Student: The target is a DUF2237 domain-containing protein, with this sequence: MPFHPDPKINGLNVLGEPLASCCFSPITGYFRNGFCHTATTDLGQHTVCAEMTSEFLNFSQKVGNDLITPLPEHGFPGLQPGDFWCLCVTRWVEAYQNDMAPRVKLQACHQAVLAYVPLDLLMEYAV

The starting binder is: QLFNLNLDSPEAKRFFEIIEKAIENGGRLSRSEKRELERLFNEIKKEYPAEFSSEEMIEMKSSVDYLLGYQ

The predicted pose of the binder on its target:
Amino acid sequence: MPFHPDPKINGLNVLGEPLASCCFSPITGYFRNGFCHTATTDLGQHTVCAEMTSEFLNFSQKVGNDLITPLPEHGFPGLQPGDFWCLCVTRWVEAYQNDMAPRVKLQACHQAVLAYVPLDLLMEYAV
Amino acid sequence: QLFNLNLDSPEAKRFFEIIEKAIENGGRLSRSEKRELERLFNEIKKEYPAEFSSEEMIEMKSSVDYLLGYQ
């Protein structure tokens, strides 16, 4: 899959529109460019732009996906409630299956999410 | 080529073999493969310091970090 760094022409979101940015502070994304862009090398499919809450962050830590603790040597800042982050799609699905799924910015979720989650379901979690 | 890089040392070839295996196996690597991947990534950074744009380095590092179990 070719990747182009210009955010206006890279990828489509789950609505079939140009992919919007997710968050620049903290800067998120597999490419750390603020967008939930993906590539064949992105094995985690960091395609779901999700709004962090205390509830979700604590759940995620409990199930082995610690998003709270900073890891500066790996460029990970630690997240706080109100941050947006490009989550691995399977981690969003896991949270959903446990009634803990965070809300999502549909315009910033990459269309690749649709292979895992139907649009109608994602729309129920729209911010 | 993965990460749009043209690297041809024995270390680079082995690194890409491990990544390709991980892609085919759903991201699973043995403990020894994880250690080897990390070592090879560090060797590649030393061998090819001029080959990496910041974007290419970030992509490779993100892929390696994910396979090692980091965010």

Tutor: Every structure and binding change here is a computational prediction, not an observation.

Student: With L2N, E59S and K61T, is the binder predicted to hold on as well as before?

Tutor: No, less well, and its placement becomes uncertain. Binder Leu2 and Lys61 only graze the target, but Glu59 hydrogen-bonds to target Tyr30 and Thr41 and lies against Phe31. Serine may be too short there, though the changes can't be separated.

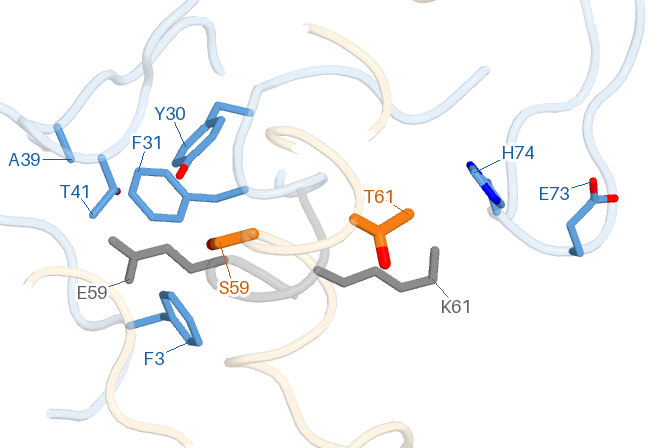
E59S and K61T near target Tyr30, Phe31, Thr41 and His74, with old side chains gray, new ones orange and target residues blue. Here and below, any dashes link polar atoms that lie close in one sampled model; a bond that most other predictions lack is treated as absent in the text.

Student: How should S63N rank against the parent sequence in predicted binding?

Tutor: Far above it, so it is kept. In the binder's third helix, Ser63 hydrogen-bonds to the backbone of target Thr41. Asparagine keeps that bond and adds others to Tyr30 and the Leu43 backbone as the binder shifts. Its longer amide, both donor and acceptor, probably bridges these loops better.

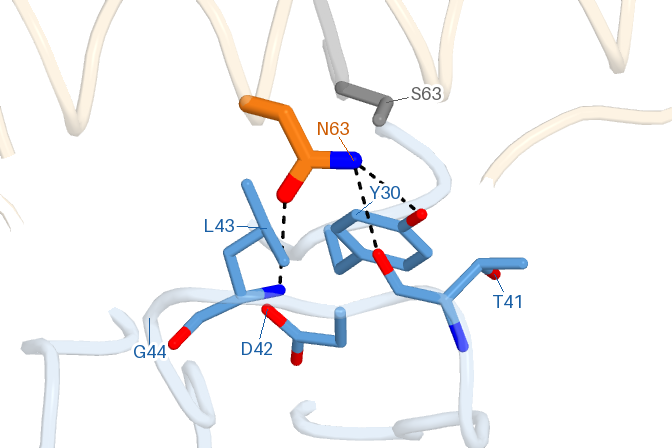
S63N with target Tyr30, Thr41 and Leu43.

Student: Do Y66H, L68D and Y70W improve predicted recognition?

Tutor: No, it worsens greatly, with no reliable placement. In the parent sequence, Tyr66 rests against target Leu43, Gly44 and Cys88, Tyr70 meets Asp66 and Leu71, and Leu68 skims His74. Smaller, more polar histidine may suit the Leu43 patch poorly, but any of the three could be responsible.

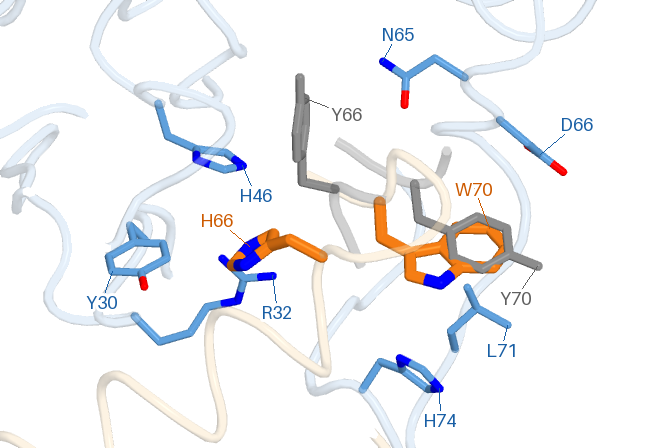
Y70W and Y66H with target His46, Asp66 and Leu71.

Student: Would F3N, K61Y and G69K be expected to grip more firmly?

Tutor: No, far less firmly, and the modelled arrangement is doubtful. Binder Phe3 brushes target Tyr30 and Thr41, Lys61 lies against His74, and Gly69 bonds backbone to backbone with Asp66. That loop may need glycine's flexibility, though this step doesn't isolate it.

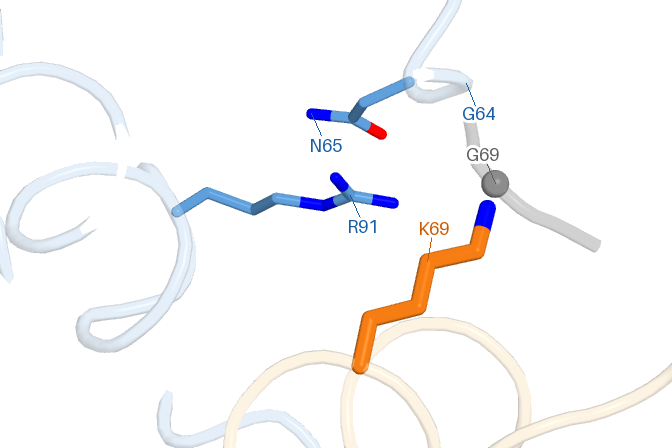
G69K, laid onto the parent's pose, near target Gly64, Asn65 and Arg91.

Student: Does the E55V variant hold on as well in the model?

Tutor: Yes, about as well, so the parent sequence stays. Binder Glu55 touches target Phe31. Valine meets both that ring and target Phe3, while binder Leu2 leaves Thr41. The negative charge seems dispensable here.

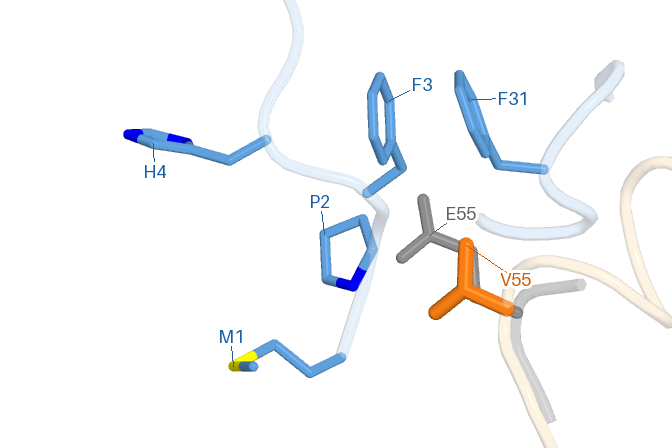
E55V with target Phe3 and Phe31.

Student: Where do the predictions rank E59V, N63G and Y70R?

Tutor: Far below the parent sequence, without a trustworthy placement. Valine and glycine cannot make the side-chain hydrogen bonds that binder Glu59 and Asn63 offer target Tyr30 and Thr41, and arginine puts a charge where Tyr70 meets target Leu71. Each could contribute.

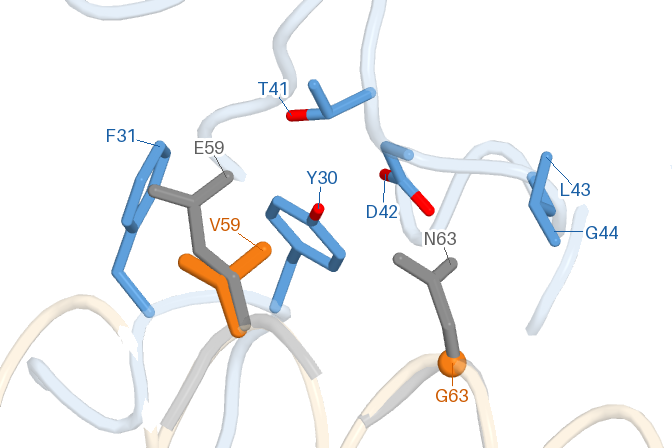
E59V and N63G, laid onto the parent's pose, with target Tyr30, Thr41 and Leu43.

Student: Does F3V improve computed recognition?

Tutor: No, it worsens. Binder Phe3, in the opening loop, lightly touches target Tyr30 and Thr41, whereas valine makes no lasting contact. Binder Leu2 and Lys61 also lose contacts, so the large ring may help seat its surroundings.

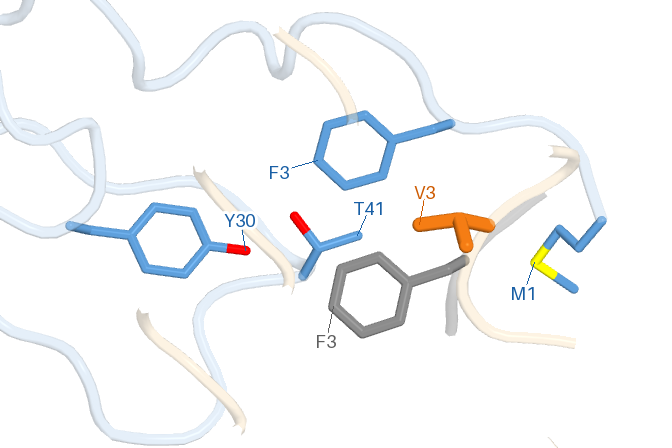
F3V with target Tyr30 and Thr41.

Student: I'm curious whether Y66L is predicted to bind more firmly.

Tutor: No, far less firmly, and where it sits becomes unclear. Binder Tyr66 covers target Leu43, Gly44 and Cys88. Leucine is hydrophobic too, so the patch probably needs tyrosine's reach or flat ring.

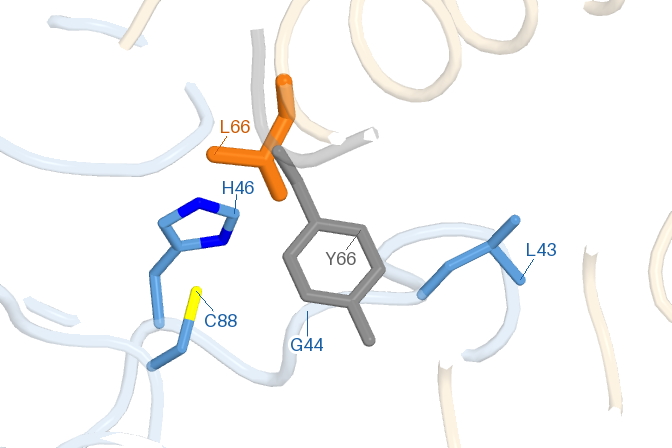
Y66L with target Leu43, Gly44 and Cys88.

Student: With I23A, I58N and Y70L, is the modelled hold as good?

Tutor: Yes, and better, so all three carry forward. Binder Ala23 still touches target Leu43. Asn58 keeps isoleucine's contacts with target Phe31 and Arg32, and its amide adds a hydrogen bond to the Phe31 backbone. Leu70 stays against target Leu71, trading Asn65 and Asp66 for His74. The new bond is a plausible help, but no single change can take the credit.

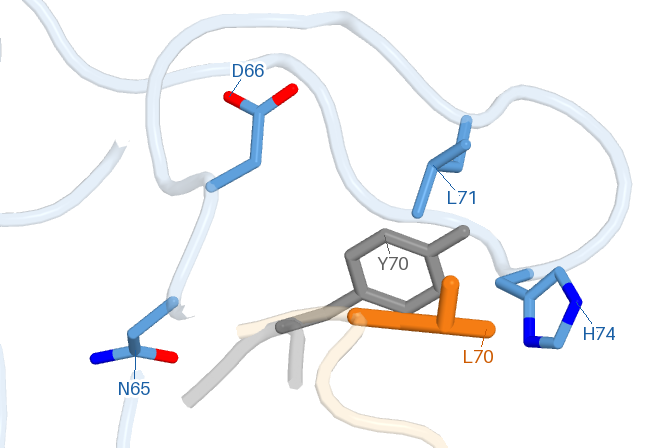
Y70L with target Asn65, Asp66, Leu71 and His74.

Student: How should E56Q rank in predicted binding?

Tutor: Above the parent sequence, which it replaces. Both side chains lie against target Pro2 and Phe3, and a neutral amide may suit those nonpolar neighbours better than a charge. Binder Leu2 also gains a backbone hydrogen bond to target His4, while Gln71 loses its bond to Arg32.

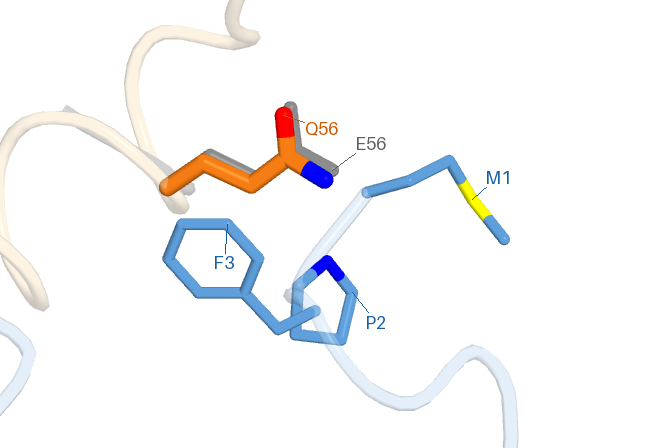
E56Q with target Met1, Pro2 and Phe3.

Student: Are L2V, K45R and K61M expected to improve recognition?

Tutor: No, it worsens sharply. Binder Arg45 forms a salt bridge with target Glu73, which lysine only grazes, and Met61 keeps the His74 contact. But Val2 lacks leucine's bond to target His4, and binder Phe3, Leu5 and Phe16 all leave target Phe3. Uncovering that ring may outweigh the salt bridge.

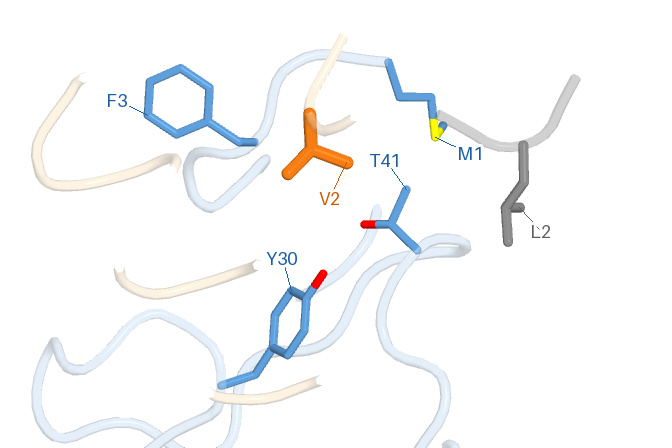
L2V, with the old binder laid onto the new pose, near target Phe3 and Thr41.

Student: Would E59A leave the target more firmly bound in the model?

Tutor: No, less firmly. Alanine still touches target Tyr30 and Phe31 but loses glutamate's hydrogen bonds to Tyr30, Thr41 and the Phe3 backbone. Serine and valine here also belong to weaker variants, consistent with a need for a long hydrogen-bond acceptor.

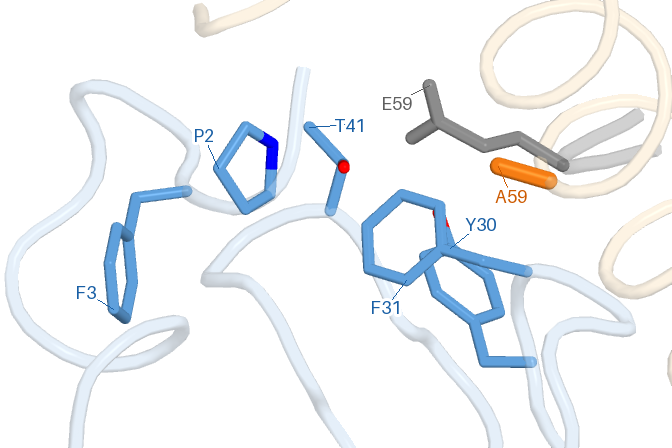
E59A with target Phe3, Tyr30, Phe31 and Thr41.

Student: With R28K, E38A and N42D, does the predicted hold last?

Tutor: No, it weakens greatly. Binder Glu38 skims target His74, and otherwise these positions make no persistent contact, before or after. Elsewhere, the binder's opening loop releases target Phe3 and His4. The local contacts don't explain why.

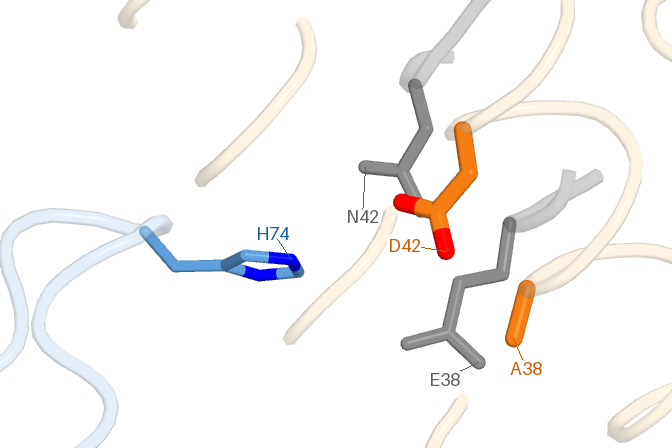
E38A and N42D with target His74.

Student: Where should F52W, D65R and Q71A rank in computed binding?

Tutor: Far below the parent sequence, with no dependable placement. Binder Phe52 touches target Phe3, Gln71's backbone bonds to Asn65, and Asp65 pairs with Arg32 and His74. Arginine at 65 would face another positive charge, a plausible but unisolated cause.

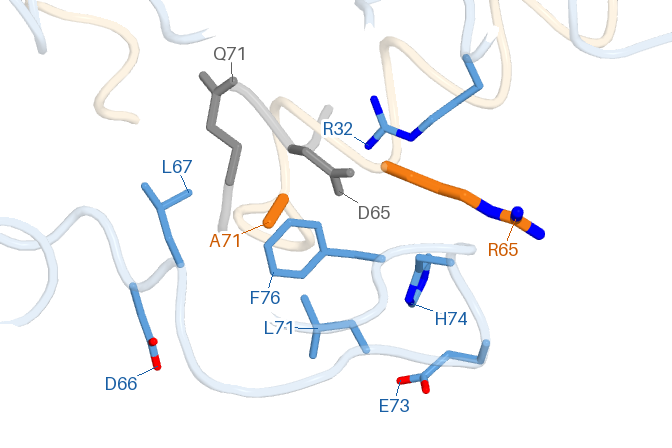
Q71A and D65R with target Arg32, His74 and Phe76.

Student: Do E55R, L70T and Q71H improve modelled recognition?

Tutor: No, it becomes much worse. Binder Glu55 rests against target Met1, Pro2 and Phe31, while arginine only brushes Phe3 and Phe31. Threonine loosens Leu70's contact with target Leu71. His71 keeps the bond to target Asn65 and adds Phe76, but the opening loop again releases target Phe3 and His4. The losses may add up.

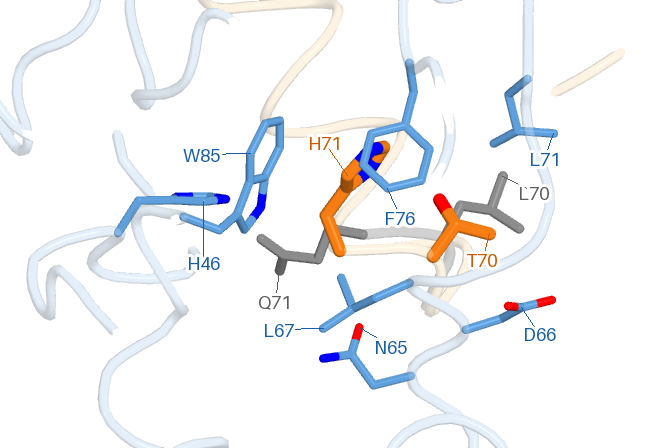
Q71H and L70T with target Asn65, Leu71 and Phe76.

Student: Is K45R alone predicted to bind more firmly?

Tutor: No, far less firmly. From the binder's second helix, both side chains merely graze target Glu73, while binder Ser53 and Glu55 lose target Met1. These contacts hardly explain so large a drop, but K45R may also have hurt when combined with L2V and K61M.

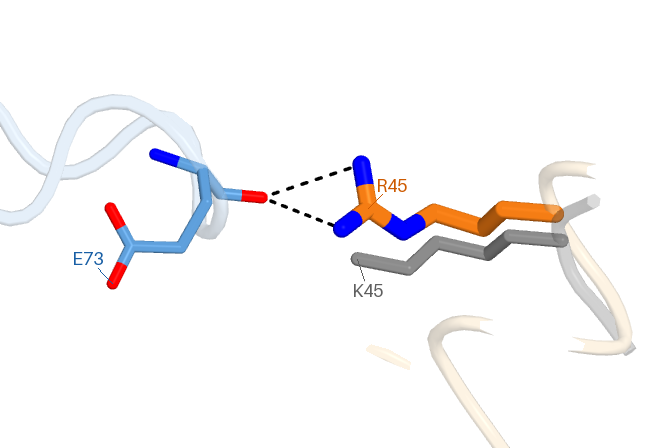
K45R with target Glu73.

Student: Which design comes out best?

Tutor: The one carrying I23A, E56Q, I58N, S63N and Y70L, predicted to bind far better than the start, with a confidently modelled interface: QLFNLNLDSPEAKRFFEIIEKAAENGGRLSRSEKRELERLFNEIKKEYPAEFSSEQMNEMKSNVDYLLGLQ

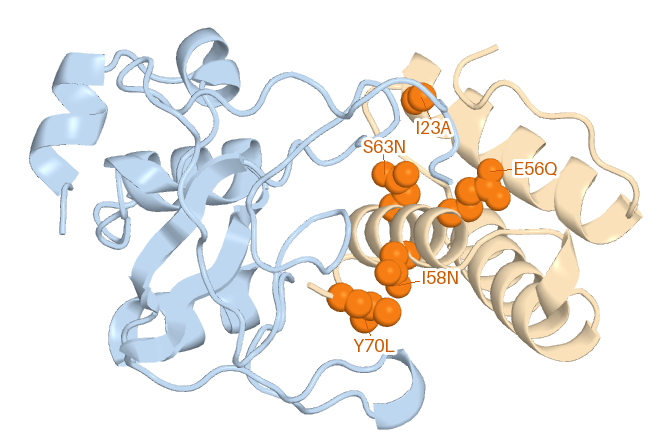
The final complex, target pale blue and binder pale orange, with side chains that differ from the start as orange spheres.

Student: What does this target want from a binder?

Tutor: The predictions favor an interface carried by the binder's third helix. Single changes support Glu59 and Asn63 hydrogen-bonding around target Tyr30 and Thr41, Tyr66's ring over Leu43, and neutral Gln56 beside Pro2. Less directly supported are Asn58 at the target's Phe31 backbone, Asp65 opposite Arg32, and hydrophobic Leu70 against Leu71. Binder Phe3, Leu5, Phe16 and Phe52 gather around target Phe3, which several weaker variants partly uncover.

The predictions disfavor shortening binder residues 3, 59, 63 or 66, and arginine at 45. They also caution against assuming that positions with little target contact are free to change.